Designing a nanobody against an XRE family transcriptional regulator

The target is an XRE family transcriptional regulator from Bacteroidales, or possibly one domain of it. The site spans helical surfaces and a short loop, mixing charged and aromatic side chains.

Target sequence: MEHIGQVIKQELERQERTVVWLARKLSCDRSNIYRIFQKESIDTNLLVRISVILQYDFFAGFSDSIRLQLHQQK

Starting binder, a nanobody of 124 residues: QVQLQESGGGLVQPGGSLRLSCAASGFTISDYFMSWVRQAPEKGLEWVSTIDAPVGYEYYKDSVKGRFTVSRDNAKNTLYLQMNSLKPEDAAQYYCARLRIDGDFSFVAAIDLRGQGTQVTVSS

The two are predicted to dock like this:
């Protein structure tokens, strides 16, 4: 599972959206977006909000990783 | 008065490198999000890369990640695009662009100033 902050940044890039736009949608300062990019983990409520804003399920990668790890432990 | 002037385009073989320059006058580039965009014949304008302000985070289209590097020199008020491992698909007119950063804009839709462009040709 990749660094969640970097996954968010990569999706923002793919959608060609600015950090200014995301900060507006989250009702926060731009500095908070830059801090999110640096985090390897974030609060799940925040991740739900970001997922809805970007219309992208950031939880899917976690679910896939869990399923693969559970199958590989046998 | 307020201008962007691109240079550094040319003819290169596949796998080659070019460095594009964009000299800005009439405004300070480190105050703005600055982008490279490109247009191939019979194609729409395509976003390539952005460097944000003032922090300087770099953003890249997936197809150029690892090959292209955007940067700026604040002392020279100049934006750069280092293009390595060039492919025929990269051939286009490349434009330097300044972005408005208010509202609900995408990188392309936010352009409020661009130069005349510089041609990159990749021969195979």
């Amino acid at each position: 599972m990749e660094h969640i902050g970097q996954v968010i940044k990569q999706e923002l890039e793919r959608q060609e959206r600015t950090v200014v736009w995301l900060a507006r949608k989250l009702s926060c300062d731009r500095s908070n977006i830059y801090r999110i990019f640096q985090k390897e983990s974030i609060d799940t409520n925040l991740l739900v909000r970001i997922s809805v804003i970007l219309q992208y399920d950031f939880f899917a990668g976690f679910s896939d990783s869990i399923r693969l790890q559970l199958h590989q432990q046998k | 008065q307020v201008q962007l002037q691109e240079s550094g385009g040319g003819l290169v073989q596949p796998g080659g490198s070019l460095r594009l320059s964009c000299a800005a006058s009439g405004f300070t580039i480190s105050d703005y999000f600055m982008s490279w965009v490109r247009q191939a014949p019979e194609k729409g304008l395509e976003w390539v890369s952005t460097i944000d302000a003032p922090v300087g985070y770099e953003y890249y289209k997936d197809s150029v990640k690892g090959r292209f590097t955007v940067s700026r020199d604040n002392a020279k008020n100049t934006l750069y695009l280092q293009m390595n491992s060039l492919k025929p698909e990269d051939a286009a007119q490349y434009y330097c662009a300044r972005l408005r950063i208010d509202g609900d804009f995408s990188f392309v839709a936010a352009i409020d100033l661009r130069g005349q462009g510089t041609q990159v040709t990749v021969s195979s």

Residues are numbered sequentially along each chain, not by an antibody scheme. Every structure here is computed, and every change in binding is a prediction rather than a measurement.

At the start, the binder's CDR3 lies along the target loop of Glu16, Arg17 and Thr18 and reaches target Trp21. CDR2 meets target Lys9, Glu13, Arg30, Tyr34, Phe37 and Gln38. CDR1 contributes Phe33, and the framework touches target Glu13 and Glu16. Each candidate is made by mutating the best design so far.

1. Following mutation of phenylalanine 33 to threonine and phenylalanine 107 to proline, the binder is predicted to bind far more weakly. Binder Phe33 rests against target Thr18, Val19 and Arg30, while Phe107 in CDR3 covers the target loop and hydrogen-bonds to its Glu16, backbone to backbone. The candidate cannot be placed reliably on the target, and this pair alone does not tell us which mutation is responsible. Neither is kept.

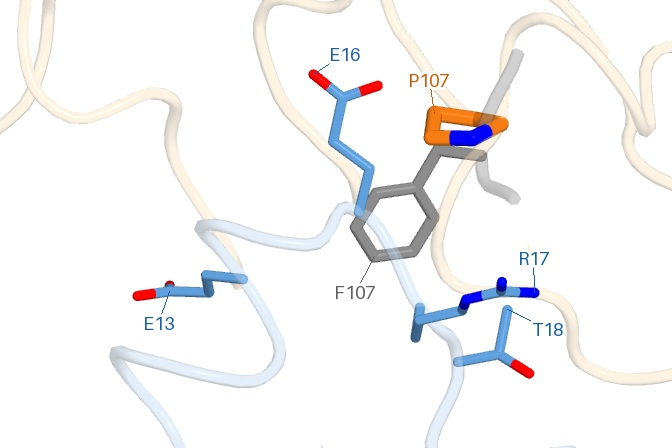
Phenylalanine 107 to proline, laid onto the earlier pose, with the old side chain gray, the new one orange and target Glu13, Glu16, Arg17 and Thr18 blue. These views use one predicted model apiece and draw its polar contacts as dashes; some don't hold up in repeat predictions, and the text doesn't count them.

2. If the binder undergoes mutation of proline 54 to tyrosine and phenylalanine 105 to glutamine, its complex is predicted to form less readily. Binder Pro54 only grazes target Arg30, and binder Phe105 brushes the target loop and Trp21. Such light contacts do not explain the decline, and the candidate has no dependable pose to inspect. Both mutations are dropped.

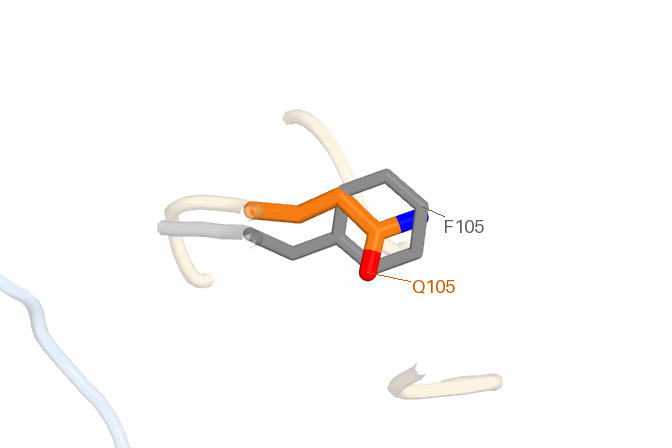
Phenylalanine 105 to glutamine, with no target residue close enough to draw.

3. Mutating phenylalanine 107 to proline alone is expected to lower affinity greatly. No convincing complex emerges. Proline lacks both the aromatic ring and a backbone NH, and it restricts the chain, so it probably disrupts the packing on the target loop and the backbone pairing with its Glu16. The binder keeps Phe107.

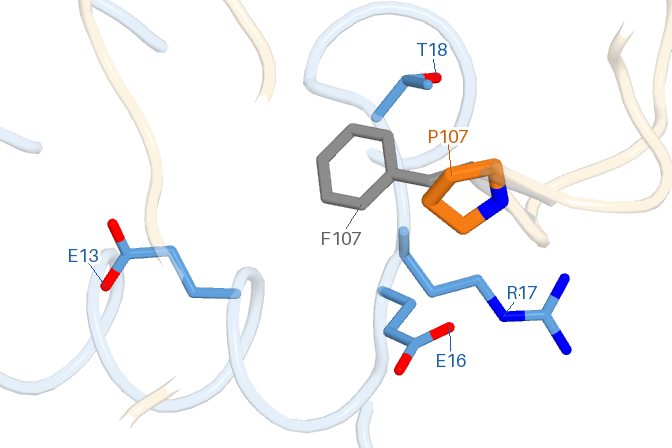
Phenylalanine 107 to proline on the earlier pose, beside target Glu13, Glu16, Arg17 and Thr18.

4. After mutation of isoleucine 101 to serine and serine 106 to glutamine, predicted binding is much weaker. In CDR3, Ile101 hardly reaches target Val20, and Ser106 skims target Glu16 and Arg17. The candidate's position is uncertain, and the old contacts offer little explanation, though either residue might help shape CDR3. The starting design stays.

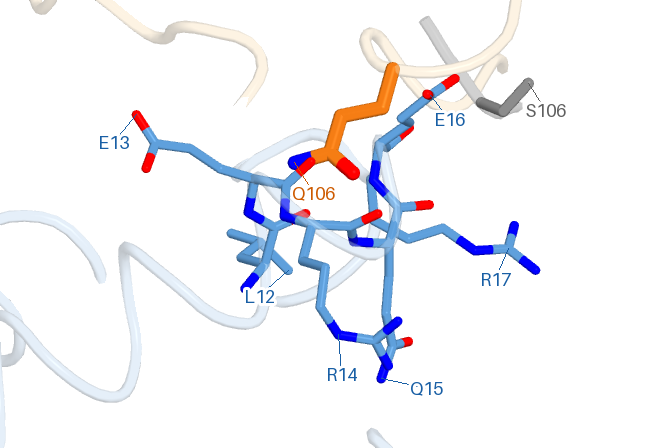
Serine 106 to glutamine on the earlier pose, along target Leu12 through Arg17.

5. With aspartate 52 changed to methionine and phenylalanine 107 to glutamine, the complex is expected to form far less readily. Asp52 in CDR2 lies against target Tyr34 and hydrogen-bonds to it, a bond methionine is poorly suited to make. Glutamine removes the ring that covers the target loop. Either loss could explain the lack of a reliable pose, and neither mutation is retained.

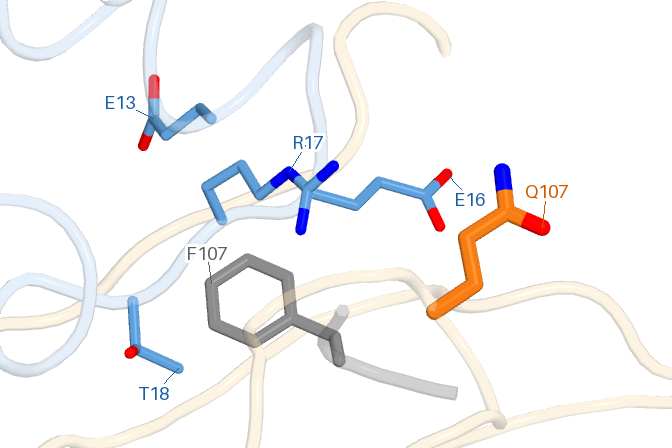
Phenylalanine 107 to glutamine on the earlier pose, near target Glu16, Arg17 and Thr18.

6. Mutating alanine 53 to isoleucine is expected to raise affinity. Binder Ala53 makes a backbone hydrogen bond to target Arg30, whereas isoleucine has no lasting target contact. Nearby, however, binder Asp52 gains a salt bridge with target Arg30 and binder Tyr59 a hydrogen bond to target Tyr34, while binder Phe33 leaves target Thr18. The branched side chain may act indirectly by settling CDR2. This becomes the best design so far.

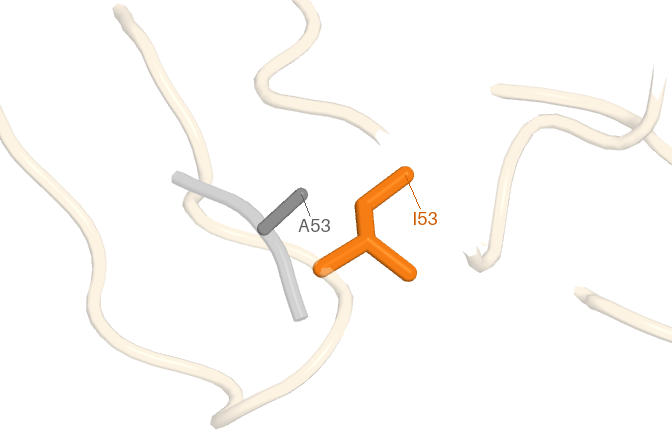
Alanine 53 to isoleucine, with no target residue near enough to show.

7. Following mutation of aspartate 52 to lysine, the binder is predicted to bind far more weakly. Binder Asp52 now engages both Arg30 and Tyr34 of the target. Lysine would replace a salt bridge with neighbouring positive charges, a likely reason that no trustworthy pose appears. The aspartate stays.

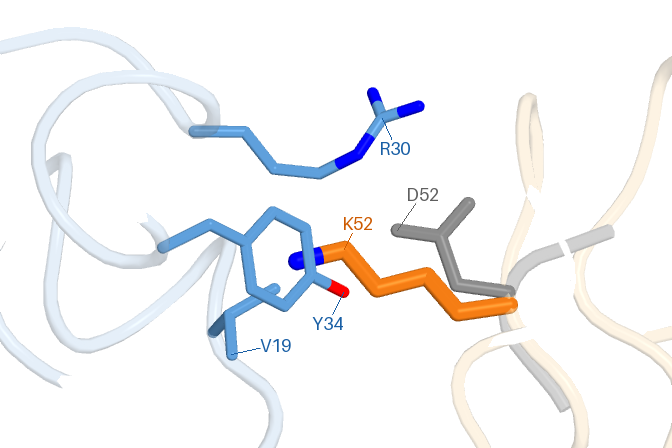
Aspartate 52 to lysine on the earlier pose, with target Val19, Arg30 and Tyr34.

8. If the binder undergoes mutation of aspartate 104 to glycine and phenylalanine 105 to glutamate, its complex is predicted to form more readily. By this stage binder Asp104 has no persistent contact, and its neighbour Phe105 only faint ones. The new glutamate forms a salt bridge and a backbone hydrogen bond with target Arg17 and leans on target Trp21. The backbones of binder Gly104 and Gly103 bond to target Arg24 and Thr18, respectively. Charge pairing and flexibility may both help, but their shares cannot be separated. Both mutations are carried forward.

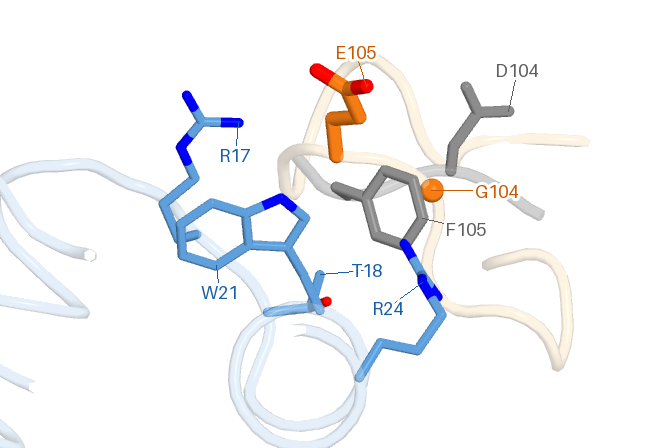
Aspartate 104 to glycine and phenylalanine 105 to glutamate, with target Arg17, Thr18, Trp21 and Arg24.

9. Mutating serine 106 to threonine is expected to raise affinity. Either residue merely brushes the target loop, but the neighbours rearrange. Binder Gly104 and Glu105 give up their backbone hydrogen bonds to target Arg24 and Arg17, and both bond to target Thr18 instead. Threonine's branching may favor an extended backbone that pairs well with this loop. It is kept.

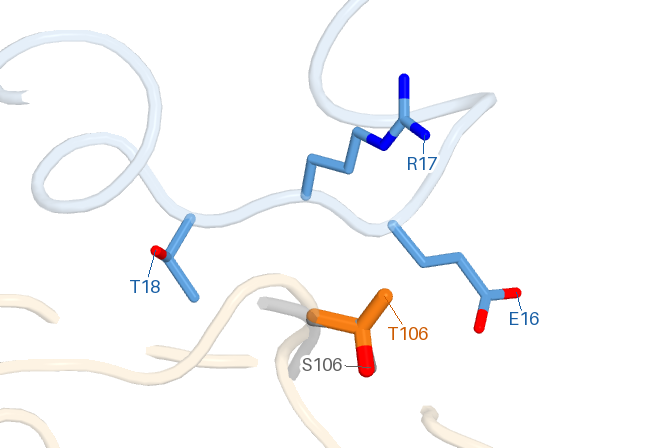
Serine 106 to threonine, beside target Glu16, Arg17 and Thr18.

10. After mutation of proline 54 to glutamate, the binder is predicted to bind about as strongly as before. A marginal contact with target Arg30 becomes a salt bridge. The cost of stripping water from the charges, or of losing proline's rigidity, may cancel the gain. The best design so far is unchanged.

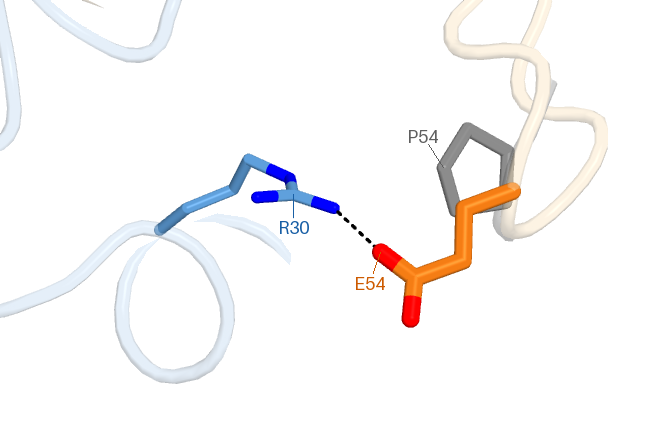
Proline 54 to glutamate, next to target Arg30.

11. With phenylalanine 33 changed to lysine, the complex is expected to form far less readily. The ring currently sits against target Val19, Val20 and Arg30, a partly nonpolar, partly positive patch that probably disfavors lysine. The binder adopts a different pose, in which its Lys33 hydrogen-bonds to target Ser27 and the backbone of target Lys25. The candidate is set aside.

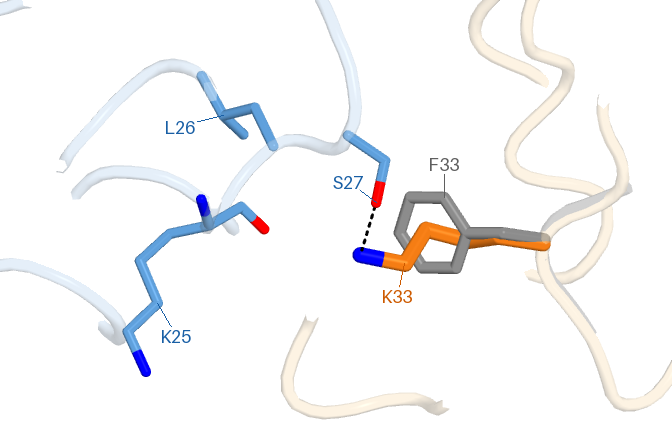
Phenylalanine 33 to lysine, with the old binder laid onto the new pose near target Lys25, Leu26 and Ser27.

12. Mutating glutamate 105 to tyrosine is expected to lower affinity. Tyrosine still lies against target Arg17 and Trp21 and hydrogen-bonds to the arginine, but the salt bridge and the backbone pairing with target Thr18 disappear, which plausibly explains the decline. Elsewhere, binder Tyr59 gains contact with target Val19, and binder Tyr57 loses its bond to target Gln38. The glutamate stays.

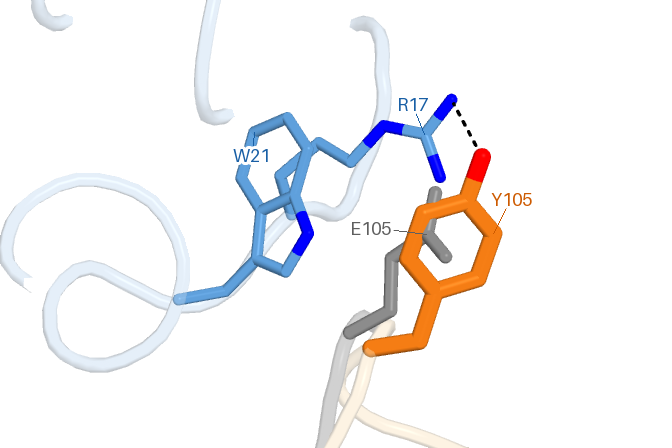
Glutamate 105 to tyrosine, with target Arg17 and Trp21.

13. Following mutation of tyrosine 57 to phenylalanine, predicted binding is about as strong as before. This CDR2 ring still nestles against target Lys9, Tyr34 and Phe37, losing only the hydrogen bond to target Gln38. The ring therefore seems to matter more than the hydroxyl. The mutation is not adopted.

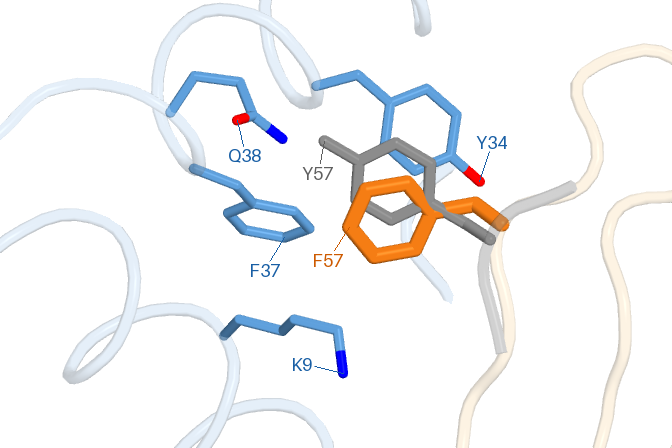
Tyrosine 57 to phenylalanine, among target Lys9, Tyr34, Phe37 and Gln38.

14. If the binder undergoes mutation of threonine 106 to leucine, its complex is predicted to form far less readily. Threonine has only glancing contact with the target loop, yet the leucine candidate cannot be positioned with confidence. A longer side chain may crowd the loop or disturb the backbone pairing, which would also fit the glutamine in candidate 4. Threonine is retained.

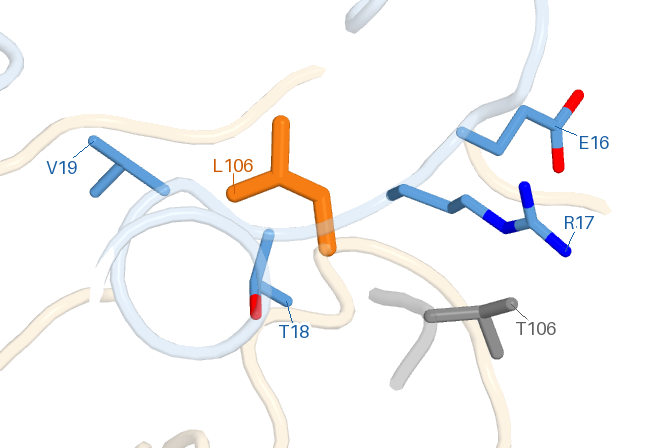
Threonine 106 to leucine on the earlier pose, along target Glu16 through Val19.

15. Mutating aspartate 52 to arginine is expected to lower affinity sharply. It removes the carboxylate that bonds to target Arg30 and Tyr34, and no clear binding pose remains. As with lysine, a long, positive side chain probably conflicts with the target's arginine. The candidate is discarded.

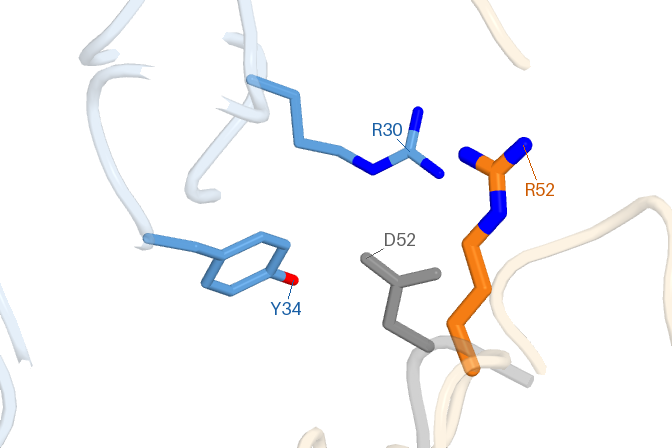
Aspartate 52 to arginine on the earlier pose, with target Arg30 and Tyr34.

16. After mutation of phenylalanine 33 to threonine and proline 54 to glutamate, the binder is predicted to bind more strongly. Binder Thr33 gives up the packing against target Val19 and Val20 and only grazes target Arg30. Binder Glu54 here rests on target Tyr34, which loses its contact with binder Val55 and its hydrogen bond with binder Tyr59. Binder Phe107 also leaves target Arg17. These changes, mostly losses, do not explain the gain. Since the glutamate alone makes little difference, the benefit presumably comes from the threonine or the combination. Both are kept.

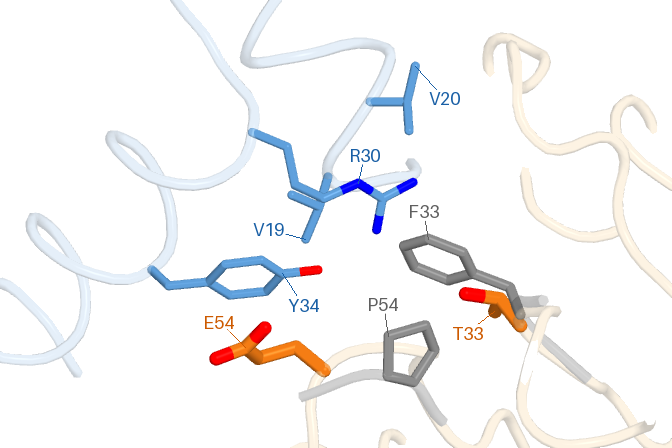
Phenylalanine 33 to threonine and proline 54 to glutamate, with target Val19, Val20, Arg30 and Tyr34.

17. With alanine 110 changed to serine, the complex is expected to form about as readily. Both small side chains at this CDR3 position scarcely reach target Thr18, and the added hydroxyl gains no bond to the target. Alanine stays.

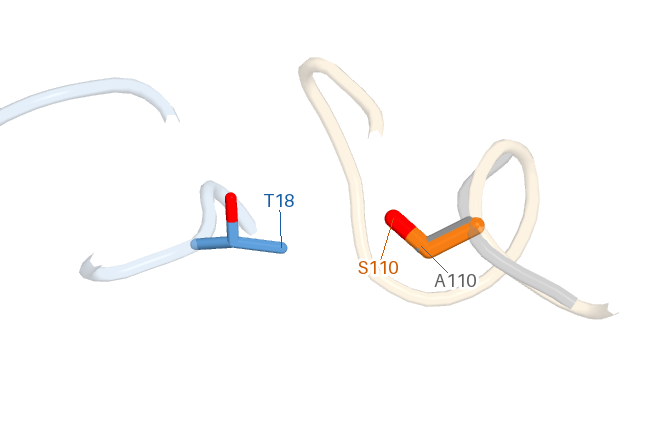
Alanine 110 to serine, near target Thr18.

The best design overall is candidate 16, which has a confidently modelled interface and is predicted to bind far better than the start. It carries phenylalanine 33 to threonine, alanine 53 to isoleucine, proline 54 to glutamate, aspartate 104 to glycine, phenylalanine 105 to glutamate and serine 106 to threonine.

Final sequence: QVQLQESGGGLVQPGGSLRLSCAASGFTISDYTMSWVRQAPEKGLEWVSTIDIEVGYEYYKDSVKGRFTVSRDNAKNTLYLQMNSLKPEDAAQYYCARLRIDGGETFVAAIDLRGQGTQVTVSS

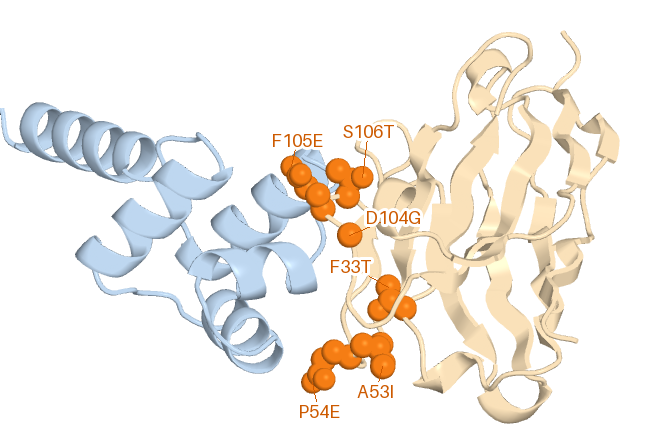
The final complex, with the target pale blue, the binder pale orange and side chains that differ from the start as orange spheres.

Against this target, the predictions favor a CDR3 whose backbone pairs with the target loop at Glu16 and Thr18. They prefer phenylalanine at binder position 107 to cover that loop, compact threonine at 106, and glycine at 104 together with glutamate at 105, facing target Arg17 and Trp21.

In CDR2 they favor aspartate at 52 for target Arg30 and Tyr34, isoleucine at 53, apparently as support, and an aromatic ring at 57 against target Lys9, Tyr34 and Phe37. Binder Thr33 and Glu54 are favored as a pair. Binder Trp47, Tyr59, Tyr60, Lys61 and Lys65 complete the interface around target Glu13 and Glu16, although no mutation tests their importance.

The predictions argue against positive charge at binder positions 33 and 52, near target Arg30, and against proline at 107, a long side chain at 106, or exchanging the glutamate at 105 for an aromatic ring.